A phenylalanine, set just after a pair of prolines, stands out on the largely helical surface of this target, a PIN domain-containing protein from Cellulomonas.

The target sequence: MSAPSSGPWPRPPGDGGVLPQPRPAGDDVGQPPAVPRPVTRVYADGSALSRYLVGAPCRAQWLAWTAEHESRLVTTPLGLTELRRVAQPRGIDATGVAHDVEERLEVIRFSDQTLKAATKVSGVLPPFVALHIGAALAHPDVSSVATYDVQLAQVSALHGLTVVSPGWPSSWWEREG

The starting design, a 71-residue minibinder: SREEQFRRFRREAERRLRAGGVSPSIIRFVLAFANQILEAAARSPGGSLTEDDIDDFATLVDDVLEERRRR

Predicted starting complex, target first:
Amino acid sequence: MSAPSSGPWPRPPGDGGVLPQPRPAGDDVGQPPAVPRPVTRVYADGSALSRYLVGAPCRAQWLAWTAEHESRLVTTPLGLTELRRVAQPRGIDATGVAHDVEERLEVIRFSDQTLKAATKVSGVLPPFVALHIGAALAHPDVSSVATYDVQLAQVSALHGLTVVSPGWPSSWWEREG
Amino acid sequence: SREEQFRRFRREAERRLRAGGVSPSIIRFVLAFANQILEAAARSPGGSLTEDDIDDFATLVDDVLEERRRR
């Protein structure tokens, strides 16, 4: 029986797009001491955040990814509302999970630059998607977008952002059309 | 109803944005965002507008107006 995605060949072996190579041992580094690496951020929309909920598809893969990357996550109030909307009909345990996620994640506000970016694409994208991509593009440290929404994945990739969707095939948004 | 409350708030927000000199394209986006909130609530299986929906819209409006004042 075919999987929901038409996943072709898996990701390159050993590459781990979300599992970087282990860092070199302690004191022996090839870079100057005391210069920290830039911390890149991952913008998550509600479709990604909903993977925290019990019963969500790909939850195990999402949790494995967040075990390593959760400190990089940023979202907006829109992402949190989308999460709560998914959680609410699933009952009080799910809304508790959503509340806990809200307390852990950095939430960024809607800046003028976010709004300008969103308005440039809003004629072709739904307003929620436009606001998500606007927020991701406006944040100087965001290099990736975590999502399972095809429109957000496609527009993110068009803008050079890495799309993160643990449990789904590489480049899945290209086959969804 | 929450829907009536939201529509009143949307009208008030539009007035505030215009009075604050916010560009027409941003105002149109903010109003389109409000309309999508209404559509999303209507499509939810047990859904109606929540306080969180209203707060999301209020946050967007406040952020737009705050950014305008700082310039």

All structures and changes in binding here are predicted, and none is measured.

That phenylalanine is target F128, and F33, Q36 and I37 of binder helix 2 gather around it. Binder F29 lies nearby, while helix 3 runs past target R84, T81 and F110. Each step modifies the best design so far and is compared with it.

The first step, D55->R, is predicted to enhance affinity and is kept. Neither side chain makes steady contact with the target from this helix 3 position, so the contacts don't explain the gain.

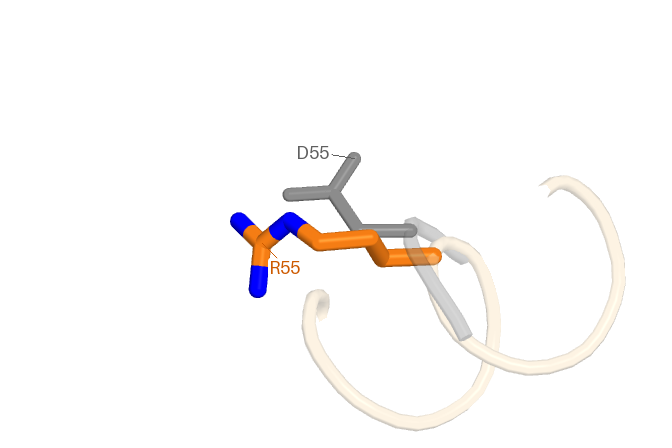
D55->R, with the old side chain gray and the new one orange; target residues, blue in other close-ups, are too distant to be drawn. Each close-up shows one of several predicted models, with close polar atoms joined by dashes; the text follows the consensus of the predictions, so the two can differ.

What A40->E/R68->Q does to modelled binding is strengthen it, and both changes carry forward. On helix 2, E40 reaches target F128, which alanine did not, while position 68 on helix 3 stays out of contact. Binder D63 also gains a salt bridge to target R109. Extra packing on the ring may help, but neither change is tested alone.

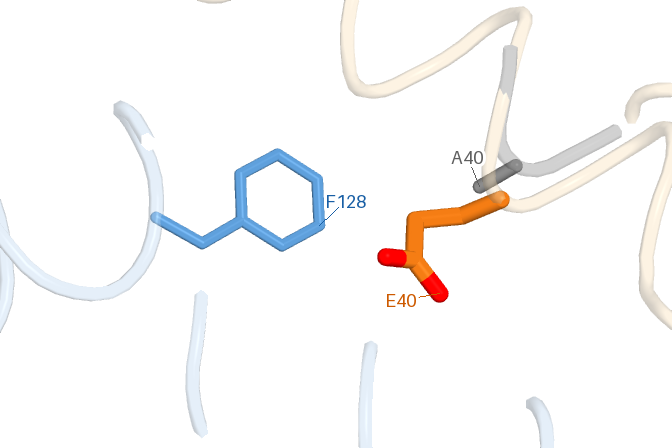
A40->E beside target F128.

With F29->M/E40->D, predicted binding is far weaker than that of the best design so far, and the pair is dropped. Binder F29 had rested against target A118, T119, S122, P127 and L131, and E40 against F128. The variant cannot be placed reliably on the target. Losing a rigid ring and shortening the acid could each cost packing.

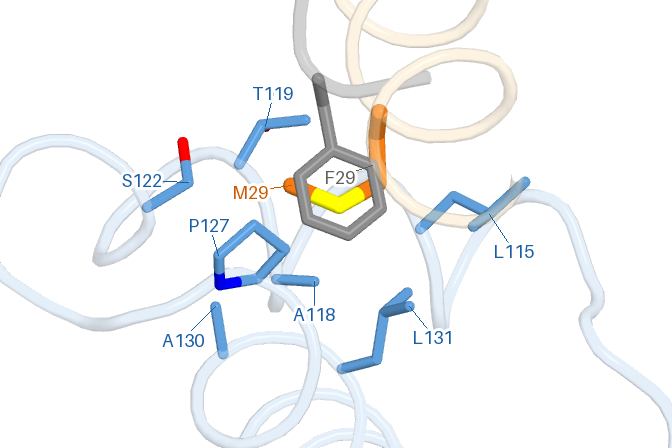
F29->M with target L115, A118, T119, S122, P127, A130 and L131.

R55->S/R71->K does not appreciably alter computed affinity, so both arginines stay. Serine removes a positive charge that in this model lies near target R84. At the binder's tail, lysine behaves like arginine, pairing with target D112 while sitting close to the similarly charged K116.

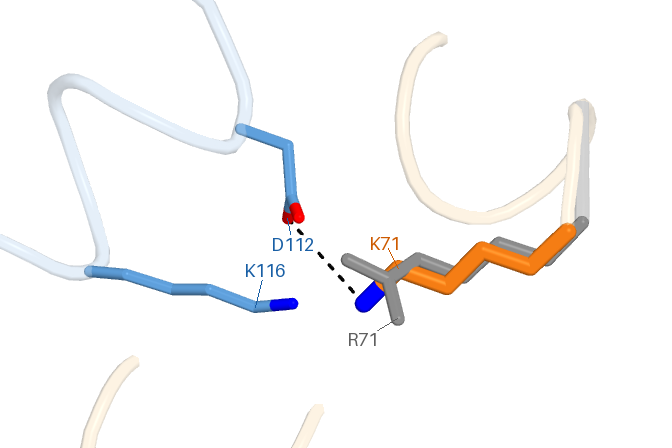
R71->K with target D112 and K116.

The predicted effect of P45->M on binding is a large reduction, and proline stays. This binder loop residue had nestled against target P89, whereas methionine only grazes target M1. The binder shifts: its F29 picks up target L115, but E40 leaves target F128 and S44 loses its hydrogen bond to target R85. Methionine may be too bulky for this loop in the original pose.

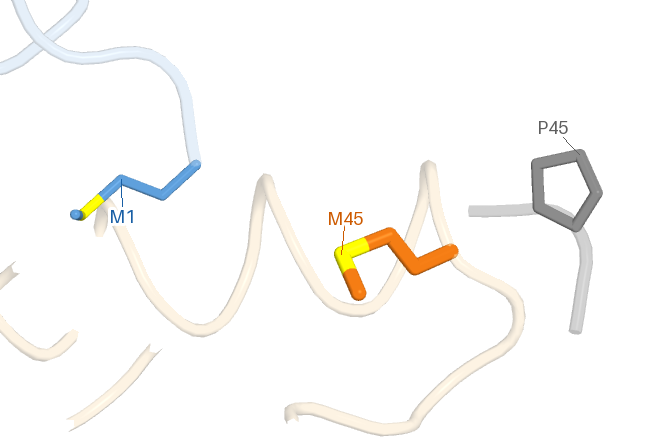
P45->M near target M1, with the old binder laid onto the new pose.

For L31->M/E67->I, expected affinity goes up, and both changes are kept. Position 31 on helix 2 has no lasting target contact either way. On helix 3, I67 lies against target S111 and D112 as glutamate did, while binder T59 loses touch with target F110. Removing an acid from beside D112 plausibly eases repulsion, though M31 may contribute too.

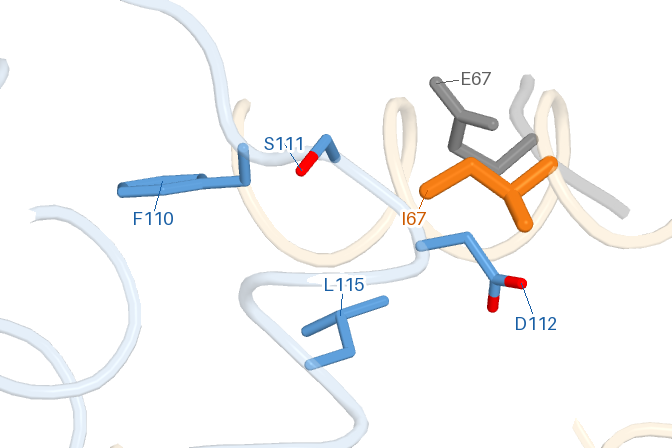
E67->I with target F110, S111, D112 and L115.

F29->Q/E40->R is a strongly affinity-reducing change in the model and is discarded. Of the target patch under F29 (A118, S122, P127 and L131), glutamine keeps only A118. R40 still meets target F128 and also lies against R85, another positive residue. The pose shifts, and new contacts from binder I37, S44 and D53 do not compensate. Both replacements of F29 fare badly, which suggests the ring matters, but each comes with a change at 40.

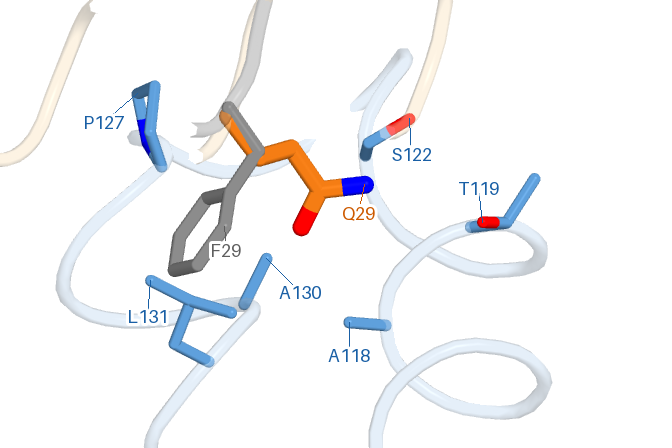
F29->Q with target A118, T119, S122, P127, A130 and L131, the old binder laid onto the new pose.

P45->S/D63->P leaves predicted binding about as it is and is not adopted. In this comparison, neither proline nor serine at 45 steadily touches the target. P63 leans on target F110 as aspartate did, although proline usually strains a helix. Binder F29 and L60 gain target L115 and T59 regains F110, perhaps offsetting the lost salt bridge between binder R71 and target D112.

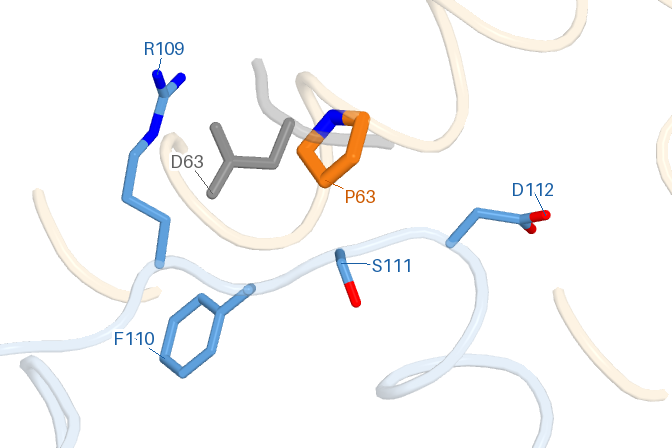
D63->P with target R109, F110, S111 and D112.

The I26->L/D56->L variant is predicted to bind far more strongly than the best design so far, and takes its place. Position 26 on helix 2 remains peripheral, brushing target T119 and now L115. On helix 3, D56 had touched target P77 and hydrogen-bonded to T81. Leucine gives up that bond but fits against P77, L78, T81 and F110. Binder T59 returns to target F110, while V64 leaves target L115. The likeliest explanation is that this mostly nonpolar patch prefers leucine to a charge that is costly to bury, though L56 is not isolated here.

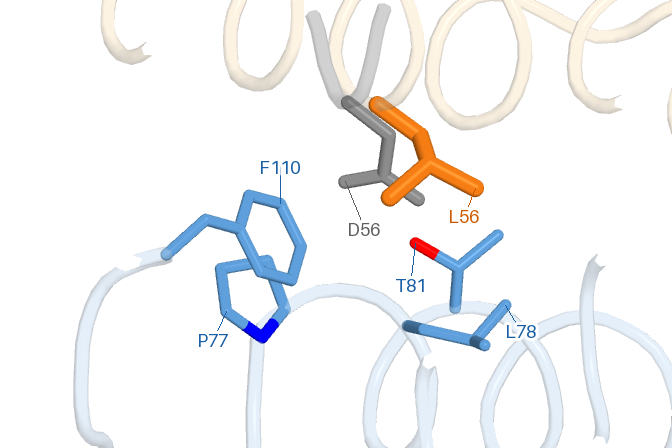
D56->L with target P77, L78, T81 and F110.

D52->S/L56->Q decreases the binder's computed affinity and is rejected. On helix 3, S52 trades a salt bridge with target R84 for hydrogen bonds to T81 and R84. Q56 retains target L78 and T81 but lets go of P77 and F110. Target F110 also loses binder T59 and its backbone hydrogen bond with D63. This fits a nonpolar preference at 56, although the missing salt bridge could matter as well.

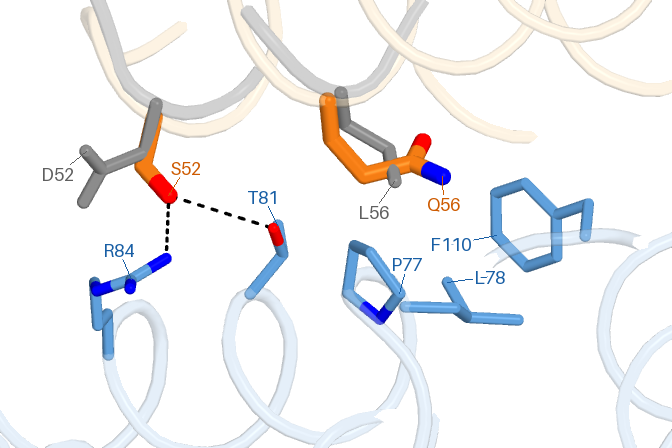
L56->Q and D52->S with target P77, L78, T81, R84 and F110.

The effect of A32->I/F33->H on modelled binding is a steep drop, so neither helix 2 change is kept. I32 sits more fully against target P127 than alanine did. H33 stays on target P127, F128 and L131 and adds a hydrogen bond to the P127 backbone, but loses L78. Binder F29 exchanges target P127 for T119. Histidine may be too polar for this hydrophobic spot, or isoleucine may displace F29.

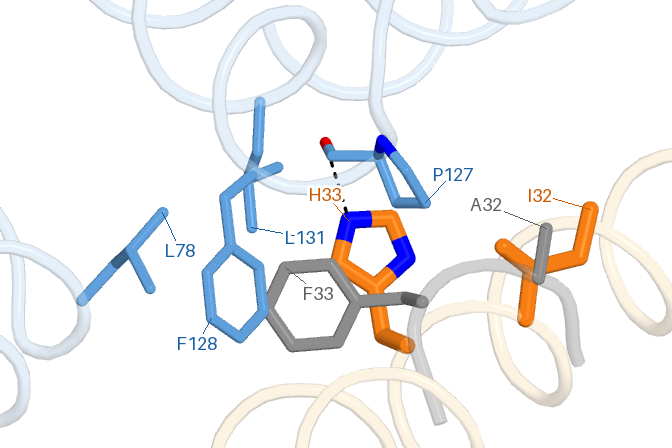
F33->H and A32->I with target L78, P127, F128 and L131.

For E40->L/D63->E, predicted affinity comes out flat, and the design stays as it was. Leucine covers target F128 as glutamate did, suggesting that reach matters more at 40 than negative charge. E63 keeps the salt bridge to target R109 and the contact with F110, but lacks aspartate's hydrogen bond to the F110 backbone.

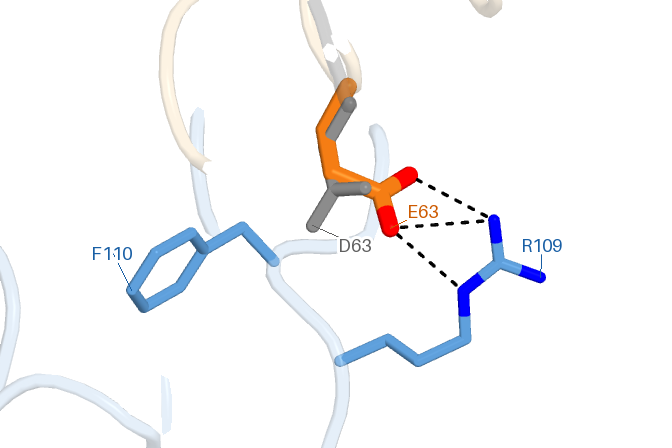
D63->E with target R109 and F110.

S25->A/I37->V, both on helix 2, is computed to be affinity-neutral and is set aside. Either residue at 25 merely skims target T119, and valine, though a carbon smaller than isoleucine, still reaches target F128.

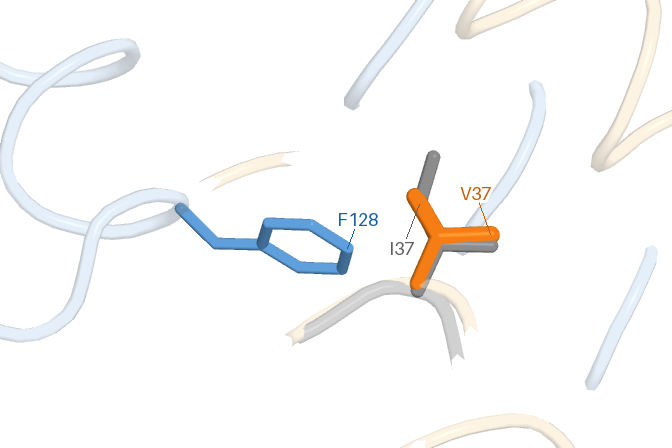
I37->V beside target F128.

A32->E leaves expected binding essentially unchanged, and alanine stays. Both side chains make only glancing contact with target P127, so the added charge probably remains in solvent.

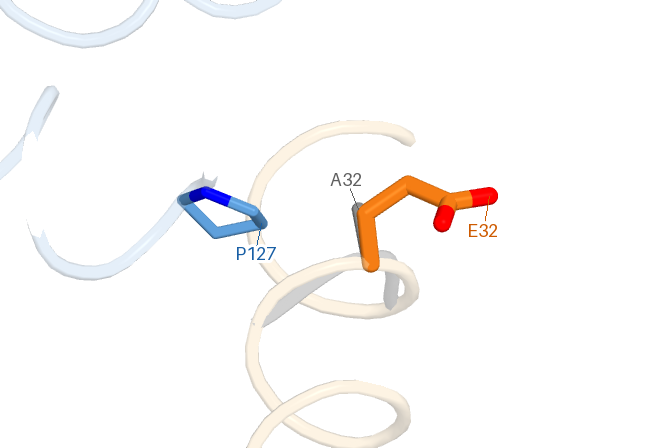
A32->E beside target P127.

With A41->H/L56->Y, predicted binding is much weaker than that of the best design so far, and both changes are dropped. On helix 2, H41 loses alanine's faint contact with target R85. Y56 keeps target P77, L78 and F110 but loses T81. Binder S44 no longer hydrogen-bonds to target R85, and binder P45 and T59 come away from target P89 and F110. Tyrosine may be too large for the patch, or histidine may disturb the nearby loop.

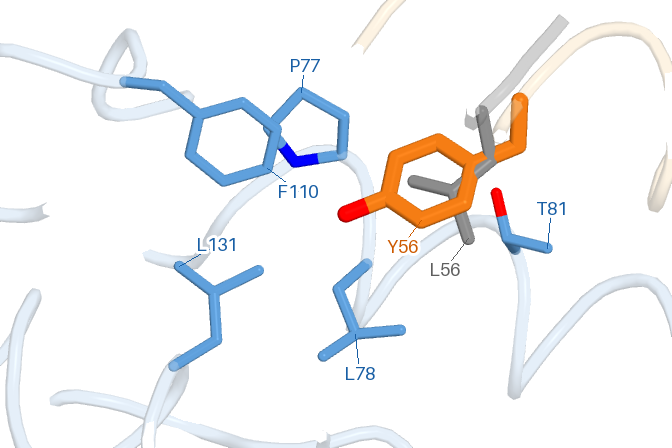
L56->Y with target P77, L78, T81, F110 and L131.

The best design overall carries I26->L/L31->M/A40->E/D55->R/D56->L/E67->I/R68->Q. It is predicted to bind far better than the start, with a confidently modelled interface.

Its sequence: SREEQFRRFRREAERRLRAGGVSPSLIRFVMAFANQILEEAARSPGGSLTEDDIRLFATLVDDVLEIQRRR

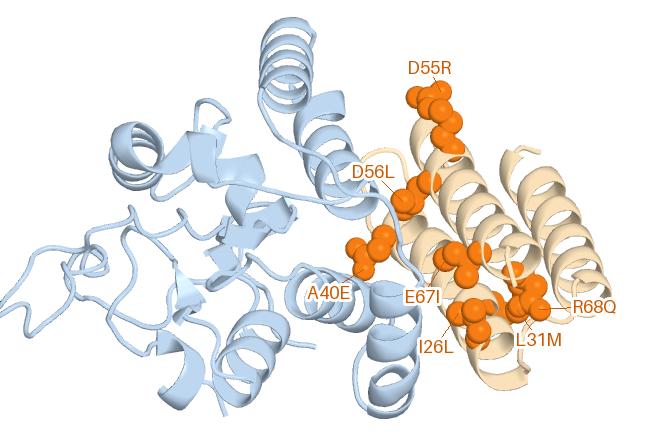
The final complex, with the target pale blue, the binder pale orange and side chains that differ from the start as orange spheres.

For this target, the predictions favor a hydrophobic core spread over two binder helices. Helix 2 supplies phenylalanines at 29 and 33 for the surface around target P127 and L131. Beside target F128, it places Q36 to bond with the backbone, isoleucine or valine at 37, and a side chain with enough reach, glutamate or leucine, at 40. Helix 3 does best with leucine at 56 against target P77, L78, T81 and F110, with T59 and L60 also covering F110.

Around that core, the favored design pairs binder acids at 52, 53 and 63 with target R84, R85 and R109, and meets target D112 with uncharged I67 and a basic residue at 71. The predictions argue against methionine at loop position 45. They also caution against giving up either phenylalanine, or putting a polar or oversized residue at 56, although that evidence comes from paired changes.